Designing a minibinder against TdcF

Our target is the bacterial protein TdcF, with this sequence: MVFISGQLPINPATGEMPEGVSAQTEQSLKNLEAILNEAGCTFDNVVKSTCYLADMSYFGEMNAVYGKYFKGDYPARAAFAVKELPKKALVEIEMIAAK

We start from this 83-residue minibinder: GIEIGKMEIPPDPKHPDQKIFLALEIDEDMVDKKGNVATYVFMTIVDPDGSEAKGVHTVFLSLAEVEANPDEIMEEAARELLQ

The two are predicted to dock like this:
């Protein structure tokens, strides 16, 4: 089991956070992809994900981006609205993968 | 998405004064390799002061499963969200 802590949508090369739910979801997923790959995994190995949203109204935009990263096999997912995410992020995503 | 059903369930015994509402929706445009559709259970927990907490459980199910057992799907999703 590989446990990946929540990924804020901060570009690791620049330290900057893109604007908007869609762009932030993309950045969080790319950060997750890099960590998965370092662990010898891909998104196909993910068995559970949890998404944290600054507002539940962002679910649709997050979901549209999220779905592009999986190749037709989707793990169970929970999403929660929270009062505030670090750095005023709109989204944060954590994952559990199995080799 | 398409709404399939709604229900209210009893609160967690540790929080007997809360109300919990569930709504079941499908996303017919998000289909996995097996032909199962994205199935969402939206949960809203309402405190006595009117404040709300919200979660969504997502699994992929066949339309036949969703249509046959909507209340059971909502109840199981609530258990997953509340654990």
């Amino acid at each position: 089991m590989v446990f990946i802590s929540g990924q804020l949508p901060i570009n690791p090369a620049t330290g900057e956070m893109p604007e908007g739910v869609s762009a932030q979801t993309e950045q969080s997923l790319k950060n997750l992809e890099a960590i998965l790959n370092e662990a010898g995994c891909t998104f196909d190995n993910v068995v559970k994900s949890t998404c944290y949203l600054a507002d539940m109204s962002y679910f649709g935009e997050m979901n549209a981006v999220y779905g592009k990263y999986f190749k037709g096999d989707y793990p169970a997912r929970a999403a929660f609205a929270v009062k505030e995410l670090p750095k005023k992020a709109l989204v944060e995503i954590e994952m559990i993968a199995a080799k | 998405g398409i709404e399939i059903g709604k229900m209210e369930i009893p609160p967690d015994p540790k929080h007997p004064d809360q109300k919990i509402f569930l709504a079941l929706e499908i996303d017919e445009d998000m289909v996995d390799k097996k032909g199962n559709v994205a199935t969402y259970v939206f949960m809203t927990i309402v405190d006595p002061d009117g404040s709300e907490a919200k979660g969504v459980h997502t699994v992929f199910l066949s339309l036949a499963e969703v249509e046959a057992n909507p209340d059971e799907i909502m109840e199981e999703a609530a258990r997953e969200l509340l654990q």

Every structure and every change in binding described here is a prediction, not a measurement.

Step 1. We begin with binder Phe60 to Leu, and predicted binding is greatly reduced. Phe60, on the binder's fourth strand, rests against target Tyr74. With leucine, the binder cannot be placed reliably, so we have no new contacts to inspect. Perhaps a smaller, aliphatic side chain cannot stand in for one aromatic ring meeting another. We keep Phe60.

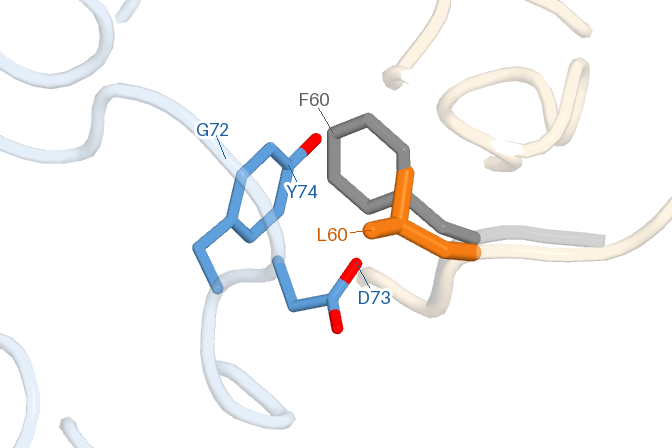
Binder Phe60 to Leu, with the old side chain in gray, the new one in orange, and target Gly72, Asp73 and Tyr74 in blue. Each close-up shows one of several predicted models, with close polar atoms joined by dashes; the text follows the consensus of the predictions, so the two can differ.

Step 2. Three binder replacements come together, Tyr40 to Gln, Lys54 to Val and Val56 to Ile, and the result ranks far worse. Beforehand, Tyr40 on the third strand touches target Phe59 and hydrogen-bonds to target Asn63. On the fourth strand, Lys54 and Val56 make backbone hydrogen bonds to target Ala81 and Ala79, respectively. The variant has no dependable bound structure, and we cannot single out a culprit. The starting sequence remains our working design.

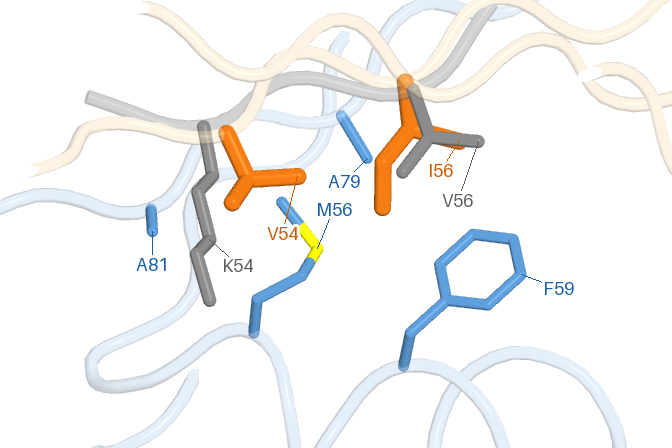
Binder Val56 to Ile and Lys54 to Val, overlaid on the earlier design's pose, with target Met56, Phe59, Ala79 and Ala81.

Step 3. With binder Val56 to Ala, predicted binding is improved. Valine touches target Met56 and Phe59; alanine gives up Met56 but keeps Phe59 and the backbone bond to target Ala79. Elsewhere, binder Lys33 trades a hydrogen bond to the backbone of target Lys71 for contact with target Asp73. A smaller side chain may let the paired strands settle together more comfortably. Ala56 enters the working design.

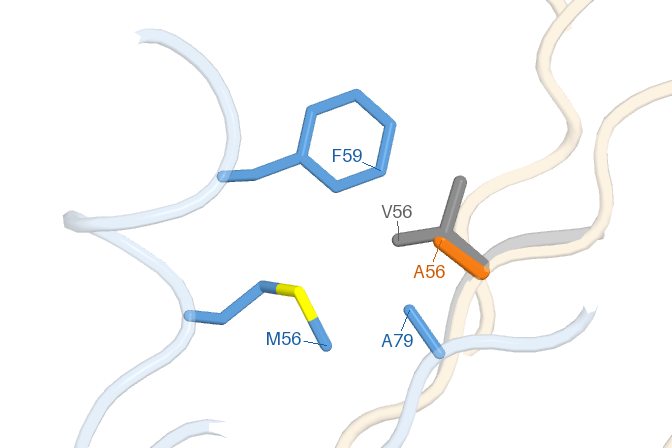
Binder Val56 to Ala beside target Met56, Phe59 and Ala79.

Step 4. In the binder's second helix, Leu81 to Met is predicted to be very harmful. Leucine lies against target Ala78 and Phe80, whereas methionine finds no lasting contact. Both are hydrophobic, so the branched shape of leucine probably matters here. We keep it.

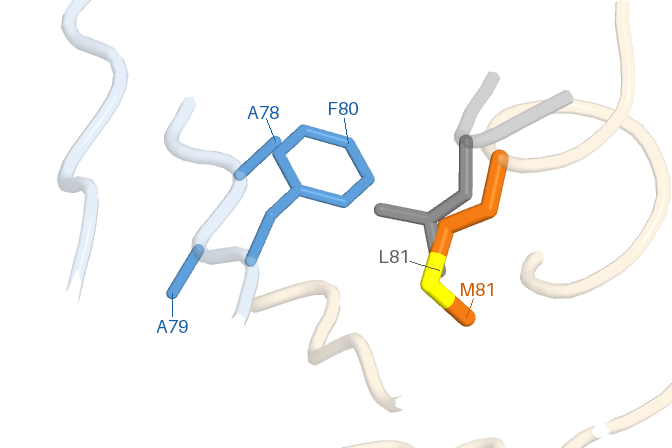
Binder Leu81 to Met near target Ala78, Ala79 and Phe80.

Step 5. Binder Ile45 to Val, Gly55 to Ala and His57 to Leu together leave predicted binding essentially unchanged. Position 45, on the third strand, has no stable target contact either way. On the fourth strand, glycine and histidine only graze the target, while Ala55 reaches target Phe80 and Leu57 reaches target Ala78. However, binder Leu81 loses its own contact with Ala78, so gains and losses may cancel. The working design stays as it is.

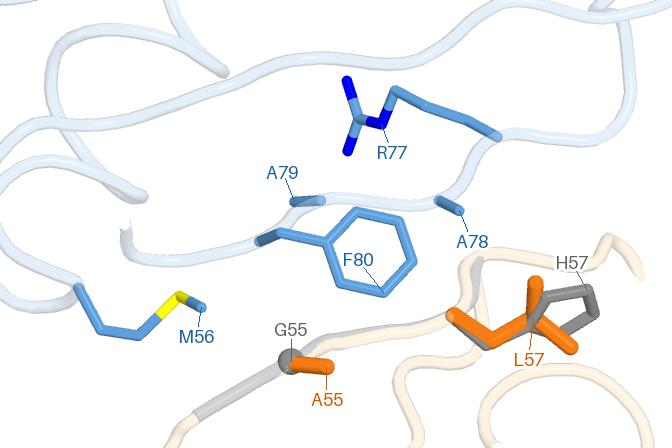
Binder Gly55 to Ala and His57 to Leu, with target Met56 and Arg77 through Phe80.

Step 6. Now take binder Gly55 to Ala alone: it ranks about the same as the working design. The added methyl group again meets target Phe80, which shows that a new contact need not bring a predicted benefit. We do not carry this variant forward.

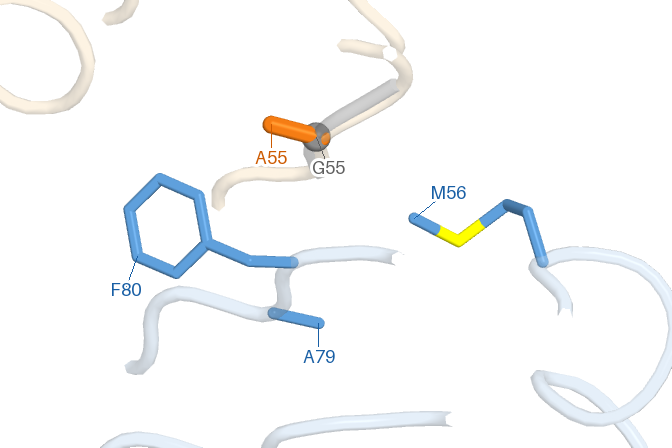
Binder Gly55 to Ala beside target Met56, Ala79 and Phe80.

Step 7. Binder Tyr40 to Asn joins Gly55 to Ala and His57 to Leu, and this combination ranks better. Asn40 still touches target Phe59 but lacks tyrosine's hydrogen bond to target Asn63, which now bonds to binder Asp27. Binder Met30 also gains contact with target Tyr66. Ala55 and Leu57 meet target Phe80 and Ala78 as before, while binder Ala56 loses Phe59 and binder Leu81 loses Ala78. Removing the bulky tyrosine may let neighbouring binder residues approach the target helix, but we have not seen Asn40 alone, so the credit belongs to the group. All three enter the working design.

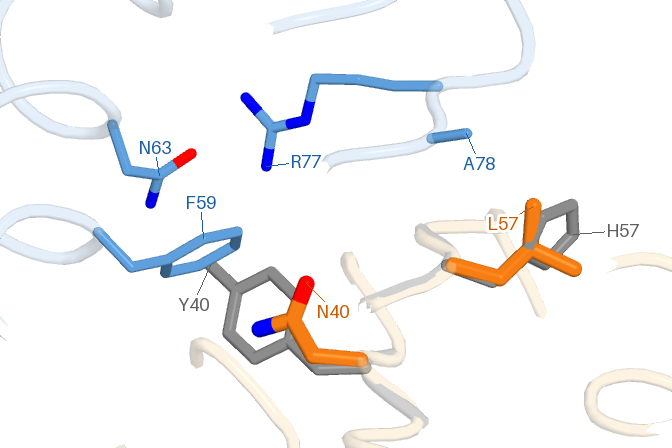
Binder Tyr40 to Asn and His57 to Leu, with target Phe59, Asn63, Arg77 and Ala78.

Step 8. With binder Lys33 to Tyr, Lys54 to Met and Leu57 to Asn, predicted binding is sharply reduced. Tyr33, in a loop, keeps the backbone bond to target Gly72 and adds contact with target Asp73. Met54 preserves lysine's contacts with target Met56 and Ala81. Polar Asn57 merely brushes target Arg77 and Ala78, where leucine sits firmly against Ala78. That loss may contribute, but we cannot separate the three effects, and none of the replacements is kept.

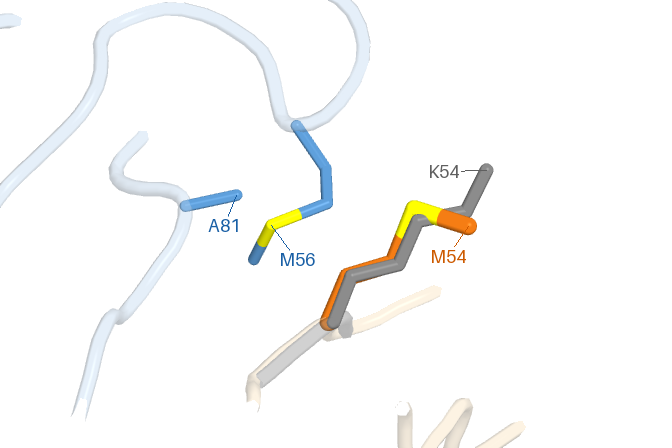
Binder Lys54 to Met beside target Met56 and Ala81.

Step 9. In the same binder loop, Asp32 to Asn is predicted to be harmless, with no clear gain. These similarly sized side chains both lean on target Tyr74, suggesting that the contact does not need a negative charge. Asp32 stays.

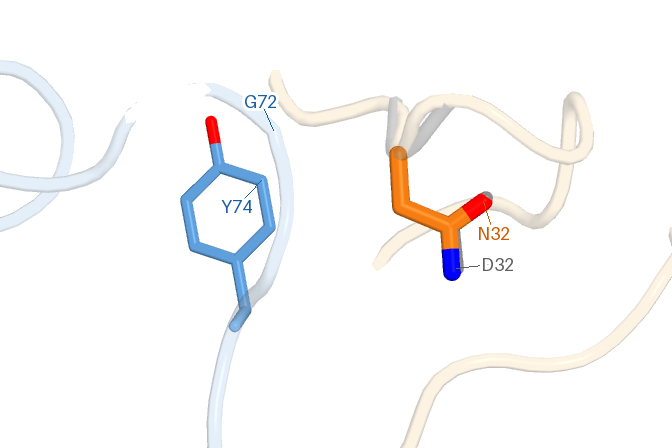
Binder Asp32 to Asn near target Gly72 and Tyr74.

Step 10. On the binder's third strand, Phe42 to Arg ranks far worse. Both residues touch target Phe59, so the contacts alone do not explain it. Plausibly, a charged group is costly to bury beside a hydrophobic ring that suits phenylalanine well. We retain Phe42.

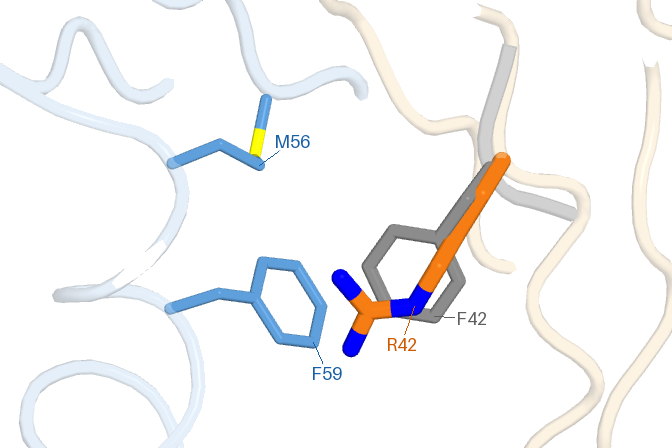
Binder Phe42 to Arg beside target Met56 and Phe59.

Step 11. Back in the binder loop, Met30 to Trp is predicted to be helpful. Methionine touches target Tyr66 and Tyr74. Tryptophan keeps both, extends to target Asn63 and Gly67, and hydrogen-bonds to Tyr74. Its broad ring system, which carries a hydrogen-bond donor, seems well suited to this surface between the target's helix and loop. Binder Asp27 loses its bond to Asn63, while binder Ala56 and Val59 regain contact with target Phe59 and Ala76, respectively. Trp30 joins the working design.

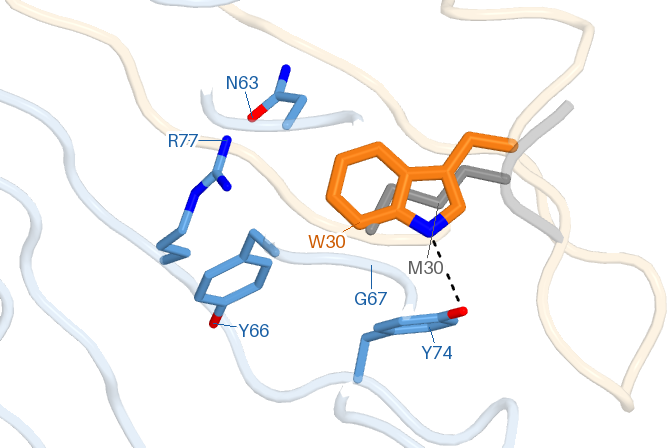
Binder Met30 to Trp among target Asn63, Tyr66, Gly67, Tyr74 and Arg77.

Step 12. Binder Phe60 to Ala greatly reduces predicted binding. Alanine no longer reaches target Tyr74, and binder Trp30 loses its hold on target Asn63, Tyr66 and Gly67. Taken with the leucine result, this suggests that the ring of Phe60 both covers Tyr74 and helps position the neighbouring interface. It stays in place.

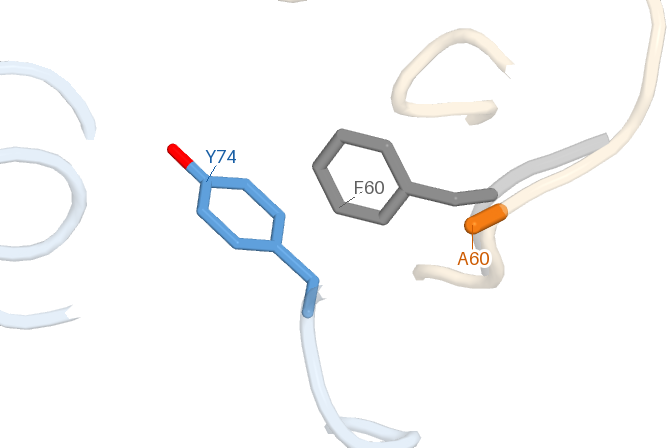
Binder Phe60 to Ala beside target Tyr74.

Step 13. Next door, binder Val59 to Ala leaves predicted binding about unchanged. Valine's contact with target Ala76 disappears and alanine makes no stable substitute, so that contact apparently contributes little. Notice how differently two adjacent strand positions respond to being trimmed. The working design keeps valine.

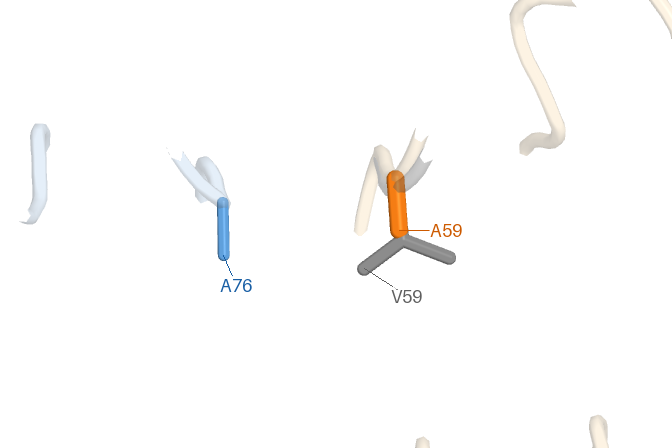
Binder Val59 to Ala beside target Ala76.

Step 14. We return to the binder's second helix with Leu81 to Trp, which ranks far worse. Tryptophan still touches target Phe80, but binder Leu57 and Val59 come away from target Ala78 and Ala76. The larger ring may wedge the fourth strand out of position. As with methionine, being hydrophobic seems insufficient, and Leu81 remains.

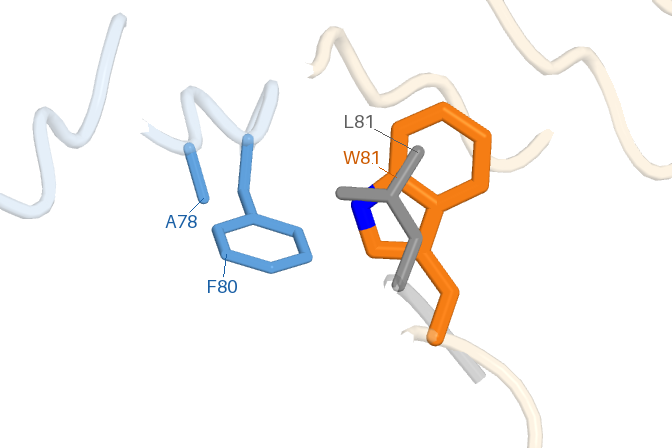
Binder Leu81 to Trp near target Ala78 and Phe80.

Step 15. Together, binder Phe42 to Val, Ala56 to Val and Leu81 to Thr are predicted to be very harmful. The shorter Val42 and Thr81 lose target Phe59 and Phe80, respectively, while Val56 keeps alanine's contacts. Binder Trp30 gains target Arg77, but binder Asn40 leaves Phe59, and binder Lys54 loses both target Met56 and its backbone bond to target Ala81. That end of the interface appears to loosen, though no single replacement can take the blame. We keep none.

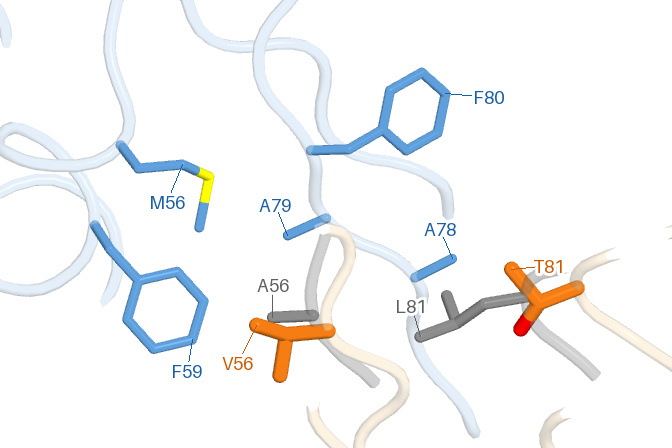
Binder Ala56 to Val and Leu81 to Thr, with target Met56, Phe59 and Ala78 through Phe80.

Step 16. With binder Lys33 to Tyr on its own, predicted binding is greatly reduced. Tyrosine touches target Gly72 and Asp73, but the backbone bond to Gly72 is gone. Binder Asp32 now sits near the likewise negative Asp73, and binder Val59 loses target Ala76. The ring may fit poorly between these loops. The lost bond may not be the whole story, since Tyr33 keeps it in step 8 and that variant also ranks far worse. Lys33 stays.

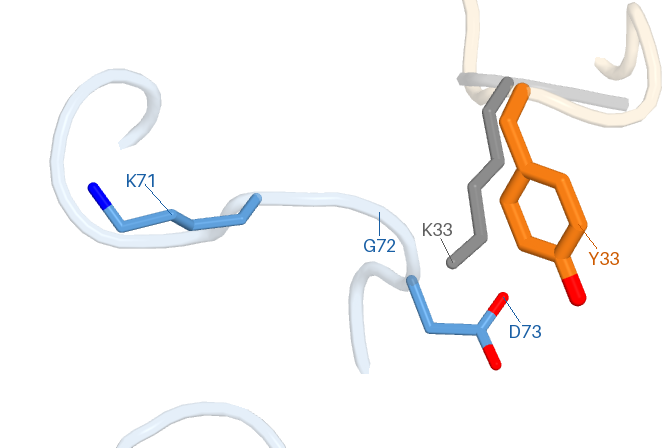
Binder Lys33 to Tyr beside target Lys71, Gly72 and Asp73.

Step 17. On the binder's fourth strand, Ala55 to Val ranks worse. Valine touches target Phe80 as alanine does, but binder Leu81 loses that ring and binder Val59 loses target Ala76. A new salt bridge from binder Lys33 to target Asp73, and contact between binder Phe42 and target Met56, evidently do not compensate. Since glycine and alanine rank alike, there may be room for a methyl group but not a branched side chain. We keep Ala55.

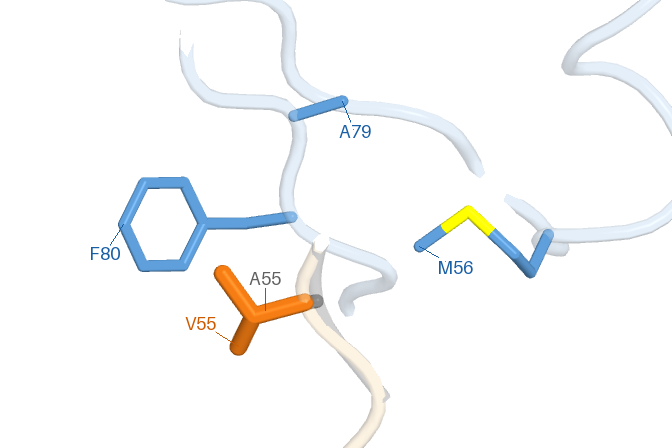
Binder Ala55 to Val beside target Met56, Ala79 and Phe80.

The best design overall is therefore the working design from step 11, carrying Met30 to Trp, Tyr40 to Asn, Gly55 to Ala, Val56 to Ala and His57 to Leu. It ranks far better than the start, and its interface is predicted with confidence.

Here is its sequence: GIEIGKMEIPPDPKHPDQKIFLALEIDEDWVDKKGNVATNVFMTIVDPDGSEAKAALTVFLSLAEVEANPDEIMEEAARELLQ

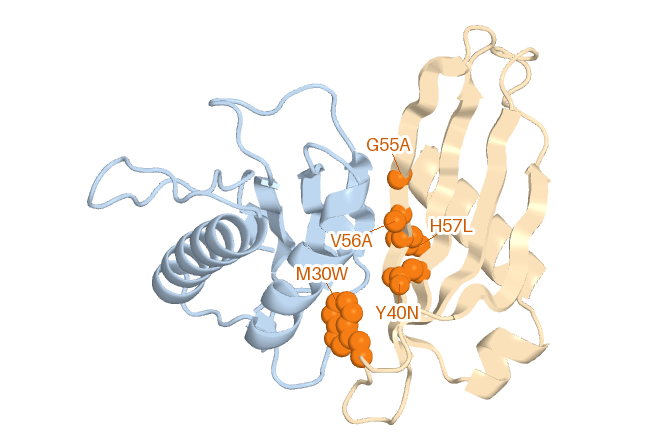
The whole final complex, with the target in pale blue, the binder in pale orange and the side chains that differ from the start as orange spheres.

So what does TdcF want from a binder? The predictions favor a strand that pairs with its own, through backbone hydrogen bonds from binder Lys54, Ala56 and Thr58 to target Ala81, Ala79 and Arg77. Along that binder strand they favor small side chains in the middle: glycine or alanine at 55, and alanine at 56. Binder Asn40 and Leu57 are favored as part of a combination with Ala55.

Around the strand, the predictions favor well-fitted hydrophobic partners for the target's aromatic rings. Binder Trp30 spans target Tyr66 and Tyr74, binder Phe60 also meets Tyr74, binder Phe42 covers target Phe59, and binder Leu81 sits on target Phe80. Binder Lys33 holds the target loop at Gly72. Binder Glu80 forms a modelled salt bridge with target Lys48, though no step tests its value.

The binder tolerates asparagine at 32 and alanine at 59. What the predictions advise against is shrinking Phe60, putting arginine at 42 or tyrosine at 33, crowding position 55 with valine, and exchanging Leu81 for a more flexible or bulkier side chain.